Mutations at the interface between a nanobody and a bacterial acyl carrier protein

The nanobody covers one helix of a bacterial acyl carrier protein and the loops on either side, a largely hydrophobic surface bordered by acidic residues. All structures and binding outcomes here are computed, and none comes from a measurement.

Target sequence: MTTTLEGLRAILVKDYQLDPDAVTLDAPLEGLGIDSLGVAELMFTVEDQFRIRLSPDAVPLTTVGDVVRHIDELTAMQHGGDAQIGVVMMESSCVR

Starting nanobody: QVQLVESGGGSVQAGGSLRLSCAASGVTLSNYDNGWFRQAPGKQREFVAAILLEDGSTYYADSVKGRFTITRDNAKNTMYLQMDSLKPEDTAVYYCNAWLLLPGFTLKTYWGQGTQVTVSS

Backbone model:
Amino acid sequence: MTTTLEGLRAILVKDYQLDPDAVTLDAPLEGLGIDSLGVAELMFTVEDQFRIRLSPDAVPLTTVGDVVRHIDELTAMQHGGDAQIGVVMMESSCVR
Amino acid sequence: QVQLVESGGGSVQAGGSLRLSCAASGVTLSNYDNGWFRQAPGKQREFVAAILLEDGSTYYADSVKGRFTITRDNAKNTMYLQMDSLKPEDTAVYYCNAWLLLPGFTLKTYWGQGTQVTVSS
């Protein structure tokens, strides 16, 4: 579990029985055959496994890479270093 | 302002029943997929039950089939989880959820705060 992509691939392989070679950054989530219930379950699993909380706002999840990017952004904002928090909070909110 | 508020949790002995309610404001539940998820101590959240928007079909996790029933009252904008034949393994925080997968594979989702259910042997 060394990268966000590796972590997300592990979830998709284990819980959705997908081919690990099909889980690439440019792979469209729609093309992986995940329905709306599956997407909801995936996002819950992602929140718990990566210890993040997703925004209630609409979130575009077009590709695997979009999900990875979103996870990394939330991880940085919710668990990131002190120096980034101090600078960013003066100019804008990463959440808002 | 969207809010999902769970109620009806509590303590019950094994074999007993509880009914959870999830009252929604700011959204109409019948325009979304609806569901219940739960999280037991030390475990990841797991799917329990859902009513899907497209055809109103219901789905249940294998561990609760035949014991739990999800329903929705559109006039009250409230969904329910009837839990019968409860087991200690059902002990968890239960969350209600509404979600919609929009065009462009864009997810919109709302969660409740959770309600504790404790089943004693």

Numbering is sequential along each chain rather than by an antibody scheme, and residues belong to the nanobody unless assigned to the target. At the start, CDR3 lies between the target's helix and the following loop, while framework residues meet target L37, E41, F44, E47 and D48. Each step mutates the parent sequence, the best design so far, and is compared with it.

L107Y/K108Q leaves predicted affinity about the same. Y107 keeps the leucine's contacts and adds target A40 and L54, while Q108 hydrogen-bonds to the backbone of target P56. Framework R45 loses its salt bridge to target D48, which may offset these gains. The parent sequence is retained.

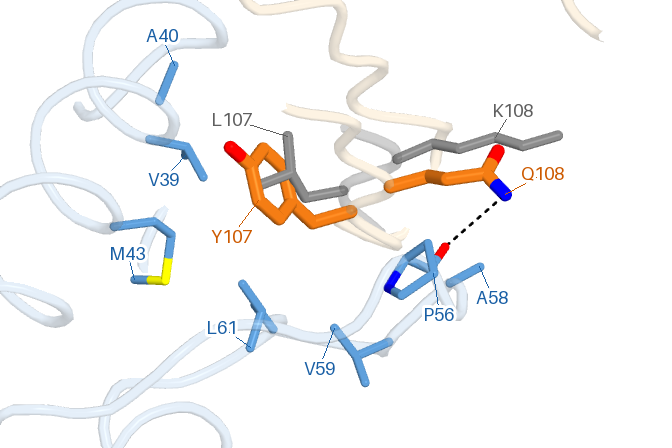
L107Y/K108Q, with old side chains gray, new ones orange and target residues, including V39, M43 and P56, blue. In every panel, a dashed line is a polar contact in that particular model; the text counts only contacts that most of the models share.

With D33Q/K108M, predicted affinity decreases. In the parent sequence, D33 of CDR1 hydrogen-bonds to target S36, whereas K108 only grazes target P56 and A58. Disturbing that bond is a possible cause, but the variant cannot be placed reliably on the target.

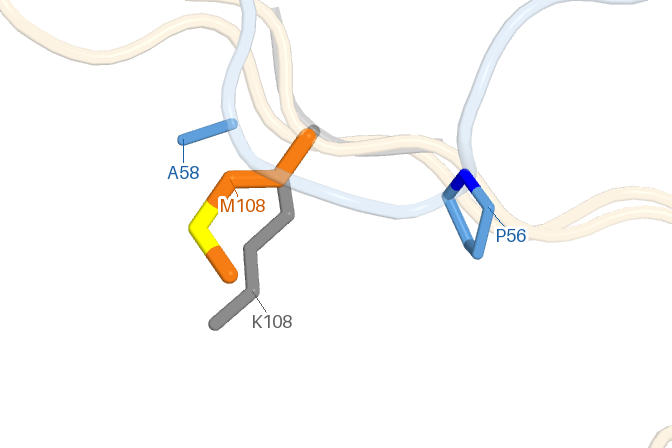
K108M beside target P56 and A58.

D33N/G104Q weakens the modelled interaction. It alters both the partner of target S36 and the CDR3 glycine whose backbone bonds to target T62. No dependable pose emerges, and either mutation could be responsible.

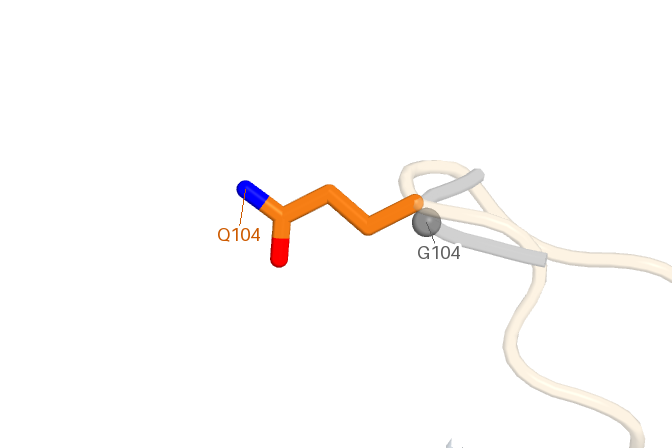
G104Q, with no target residue near enough to be drawn.

F105V/L107I is predicted to destabilize the complex. F105 originally rests against target L29, E30, V39 and L61, and L107 against target V39, M43 and L61. Beta-branched side chains may fill this hydrophobic patch less well, although their contacts are uncertain.

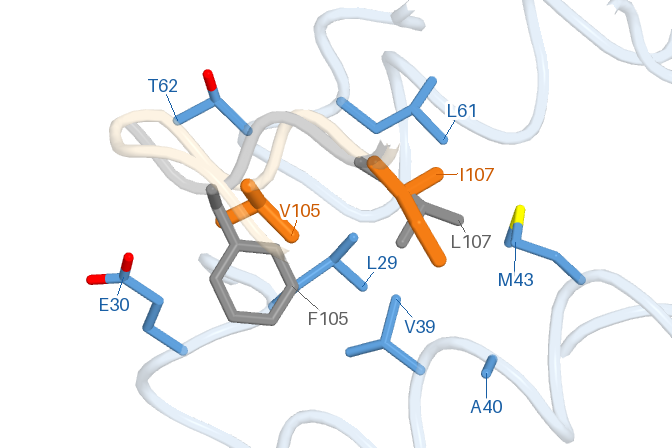
F105V/L107I among target L29, E30, V39, M43 and L61.

G104I/F105N is expected to reduce affinity. The variant has no trustworthy pose, but it replaces a flexible glycine beside target T62 and puts a small polar amide where a ring covered hydrophobic surface. Both changes are plausibly costly.

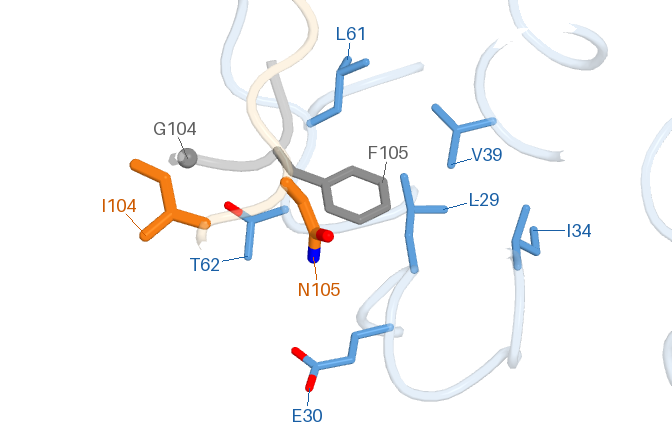
G104I/F105N near target L29, V39, L61 and T62.

With W99T/Y110L, the modelled interface deteriorates. W99 of CDR3 covers target S36, L37 and A40 and bonds to the backbone of that serine, while Y110 leans on target P56. Threonine probably cannot span the indole's site, though the new arrangement is unresolved.

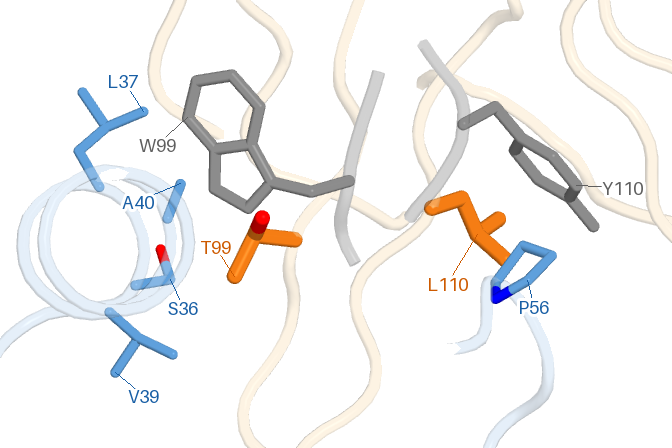
W99T/Y110L with target S36, L37, A40 and P56.

A50D/Y110F decreases predicted affinity. A50 of CDR2 lies just within reach of target L37, where a carboxylate may be poorly accommodated, and F110 lacks the hydroxyl of the tyrosine beside target P56. Without a reliable pose, the cause remains open.

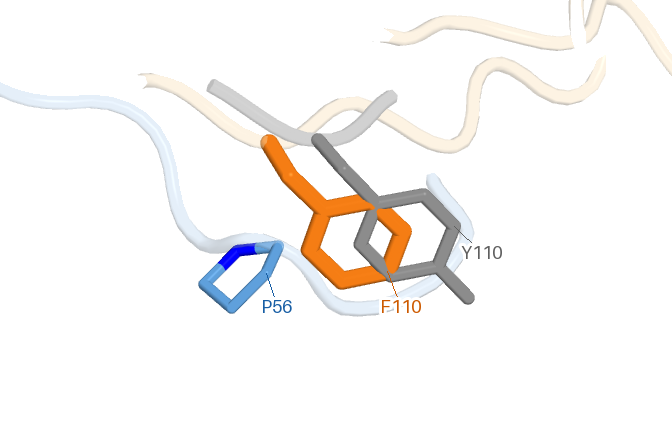
Y110F next to target P56.

K108S/T109R has no appreciable effect on the modelled interaction. Where T109 only brushed target P56, R109 bonds to its backbone, contacts target M43 and forms a salt bridge with target E47. S108 stays peripheral. The added contacts bring no evident benefit, and the pair is not kept.

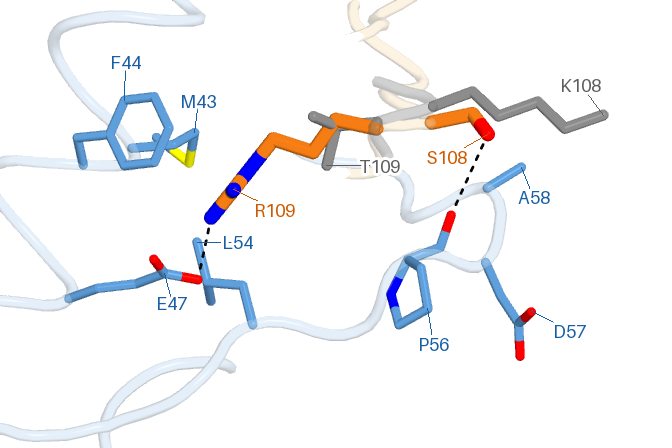
K108S/T109R with target M43, E47, P56 and A58.

After N97Y/G104R, predicted affinity is essentially unchanged. Y97, at the base of CDR3, gains contact with target F44 as framework W111 loses it, and R104 lacks the glycine's backbone bond to target T62. Gains and losses may cancel, and the starting design remains the parent sequence.

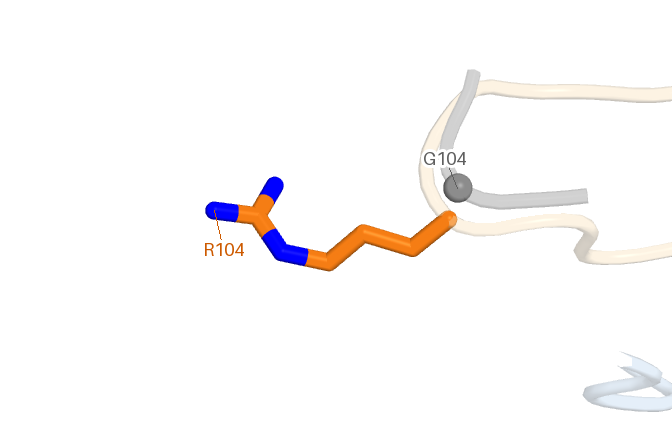
G104R, with no target residue close enough to appear.

W99L/F105L makes the modelled interaction much weaker. Both aromatic rings, one over target L37 and A40 and the other against target L29 and V39, give way to leucine. The pose is uncertain, but the result suggests that hydrophobicity alone is insufficient at one or both sites.

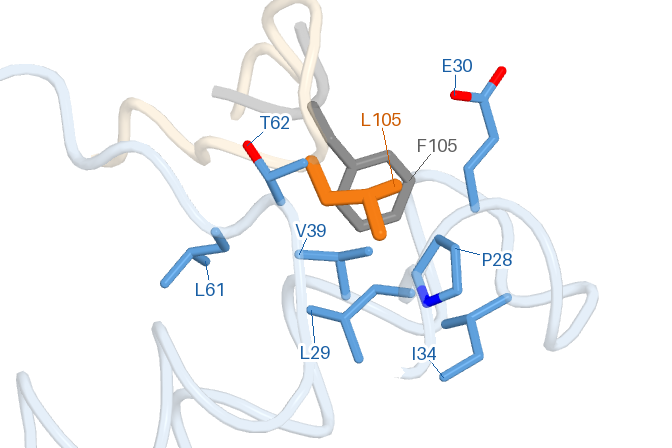
F105L, overlaid on the parent sequence's pose, near target L29, E30, V39 and L61.

With F105Y/L107Y, predicted affinity increases sharply, and the variant becomes the parent sequence. Y105 still lies against target L29, E30 and V39 and gains a hydrogen bond to the backbone of target I34. Y107 extends the leucine's packing to target A40 and V59, and both residues keep their backbone bonds to the target loop. Tyrosine suits a site where a ring can cover nonpolar surface while its hydroxyl reaches a backbone group. Since L107Y made little difference alongside K108Q, Y105 may be the larger contributor, but neither mutation is tested alone.

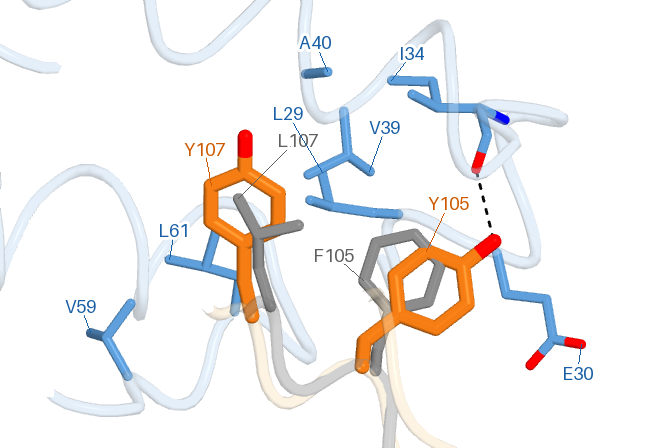
F105Y/L107Y among target L29, I34, V39, A40 and V59.

S57K/T109N is expected to reduce affinity relative to this new parent sequence. Position 57 in CDR2 makes no consistent target contact with either side chain, and position 109 stays at the fringe, near target P56. The contacts do not explain the decline.

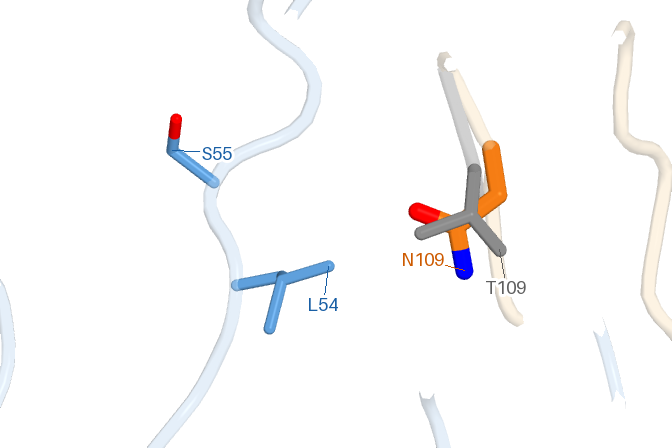
T109N beside target L54 and S55.

W99L/L101Y is predicted to destabilize the complex severely. Leucine cannot reproduce the hydrogen bonds from W99 to target S36, and tyrosine may crowd the space L101 occupies against target S36 and V39. The variant cannot be positioned with confidence. Both pairs containing W99L fare very poorly, which points to the tryptophan without isolating it.

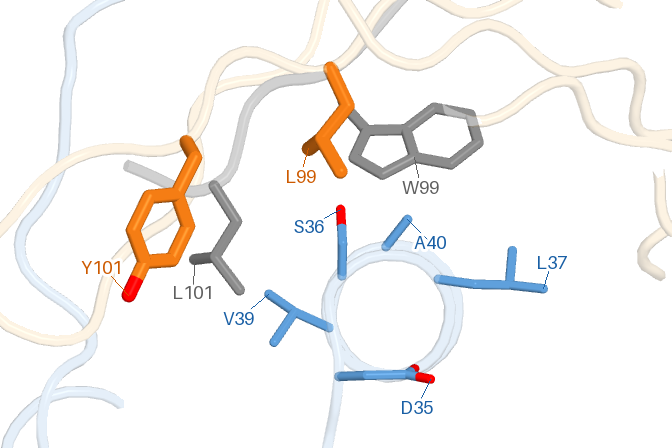
W99L/L101Y, overlaid on the parent sequence's pose, near target S36, L37, V39 and A40.

T106I/Y110H improves the modelled interface, and both mutations are carried forward. Contact at position 106 shifts from target A58 to target P60, whose nonpolar ring is a reasonable partner for isoleucine. H110 sits against target P56 as the tyrosine did. Better packing at 106 is a possible explanation, though the histidine may also contribute.

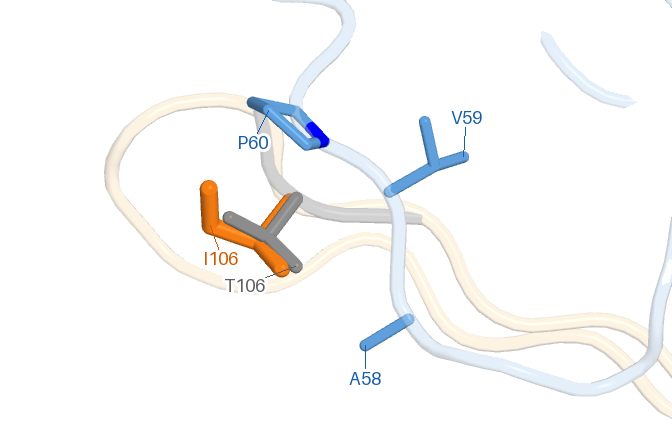
T106I alongside target A58, V59 and P60.

With Y107F/T109S, the modelled interaction gets weaker. F107 keeps most of the tyrosine's contacts but trades target L54 for F44, and S109 also loses target L54. Contacts from I106 and H110 to target P60 and P56 disappear too, suggesting that CDR3 sits less closely along the target loop.

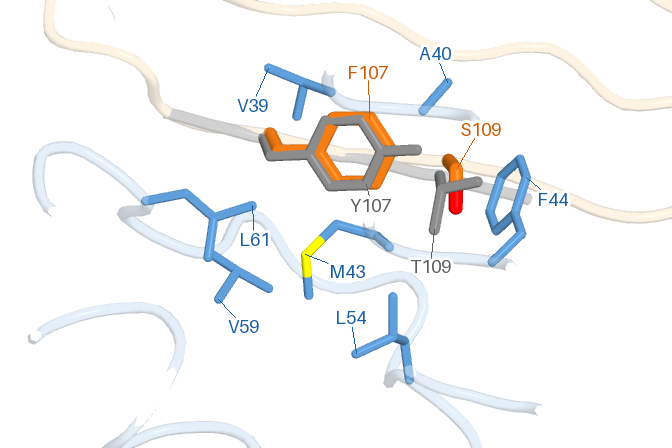
Y107F/T109S with target V39, M43, F44 and L54.

Y107V/T109W decreases predicted affinity substantially. V107 retains the backbone bond to target V59 but no longer reaches target A40, M43 or L54. W109 contacts all of these, plus target F44 and E47, so covering the same residues from another position apparently does not compensate.

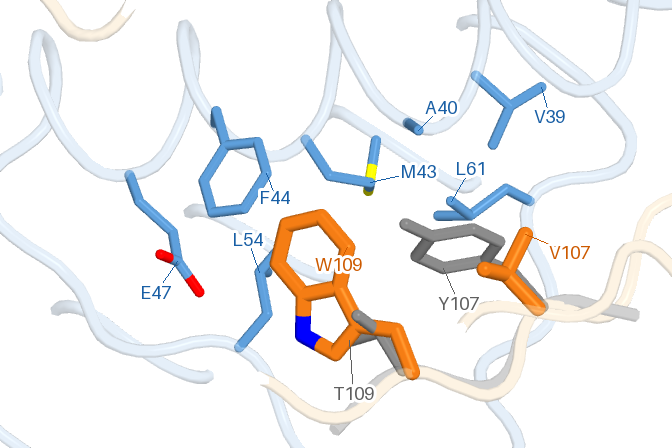
Y107V/T109W among target A40, M43, F44, E47 and L54.

Under G104T/T109I, the modelled interface deteriorates markedly. In the parent sequence, G104 bonds to target T62 and T109 contacts target L54, but the variant has no reliable pose. Beta-branching at 104 may strain the loop, although the variant with unbranched glutamine also declined. The neutral result with arginine suggests that glycine is not strictly required.

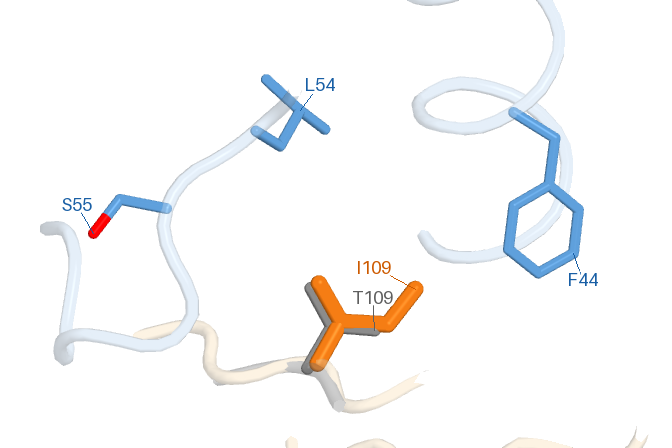
T109I near target F44, L54 and S55.

Y105M/I106L is expected to reduce affinity greatly. M105 still touches target L29 and E30 but loses target V39 and the hydrogen bond to target I34. The bond from G104 to target T62 and the contact of L101 with target S36 also vanish. L106 preserves contact with target P60, making loss of the tyrosine the likelier cause.

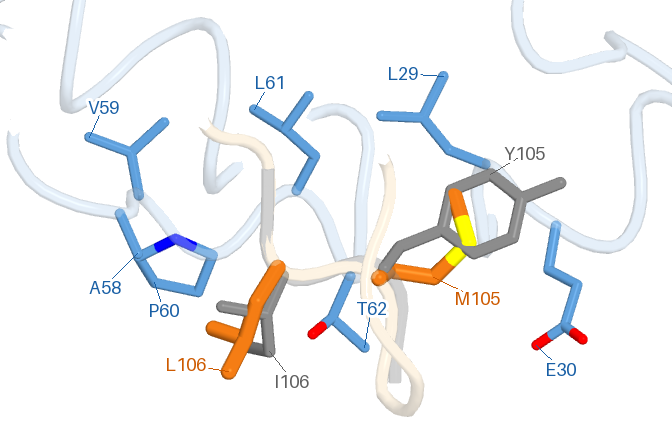
Y105M/I106L with target L29, E30, P60 and T62.

The best design overall carries F105Y/T106I/L107Y/Y110H, and its predicted affinity is far higher than that of the starting nanobody, with a confidently modelled interface.

Final nanobody: QVQLVESGGGSVQAGGSLRLSCAASGVTLSNYDNGWFRQAPGKQREFVAAILLEDGSTYYADSVKGRFTITRDNAKNTMYLQMDSLKPEDTAVYYCNAWLLLPGYIYKTHWGQGTQVTVSS

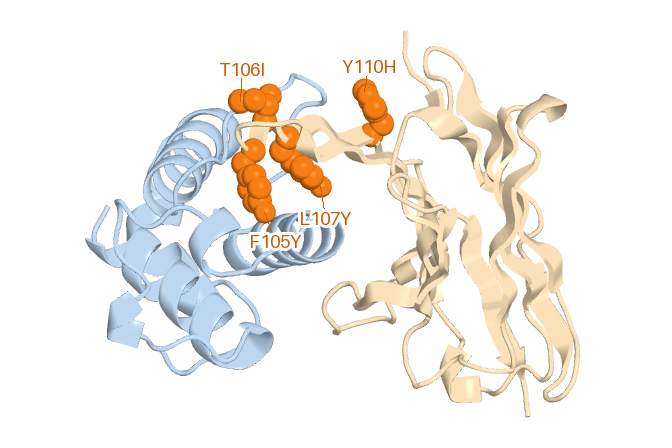
The final complex, with the target pale blue, the nanobody pale orange and side chains that differ from the start as orange spheres.

Against this target, the predictions favor a CDR3 that lays aromatic side chains on the hydrophobic surface and bonds to nearby polar groups. W99 covers target L37 and A40 and bonds to target S36, Y105 reaches the backbone of target I34, and Y107 fills the space among target V39, M43, L54 and L61. Backbone bonds from positions 104, 105 and 107 hold the target loop, supported by isoleucine at 106, threonine at 109 and a ring at 110. Around this core, D33 bonds to target S36, framework aromatics cover target L37 and F44, and R45 pairs with target E47 and D48.

The predictions disfavor replacing the rings at 99 and 105 with nonaromatic side chains, placing beta-branched residues at 104 or 107, and exchanging D33 for an amide. Extra contacts from a large residue at 109 bring no net predicted gain in the pairs tried. Because every step changes two positions, these preferences remain inferences.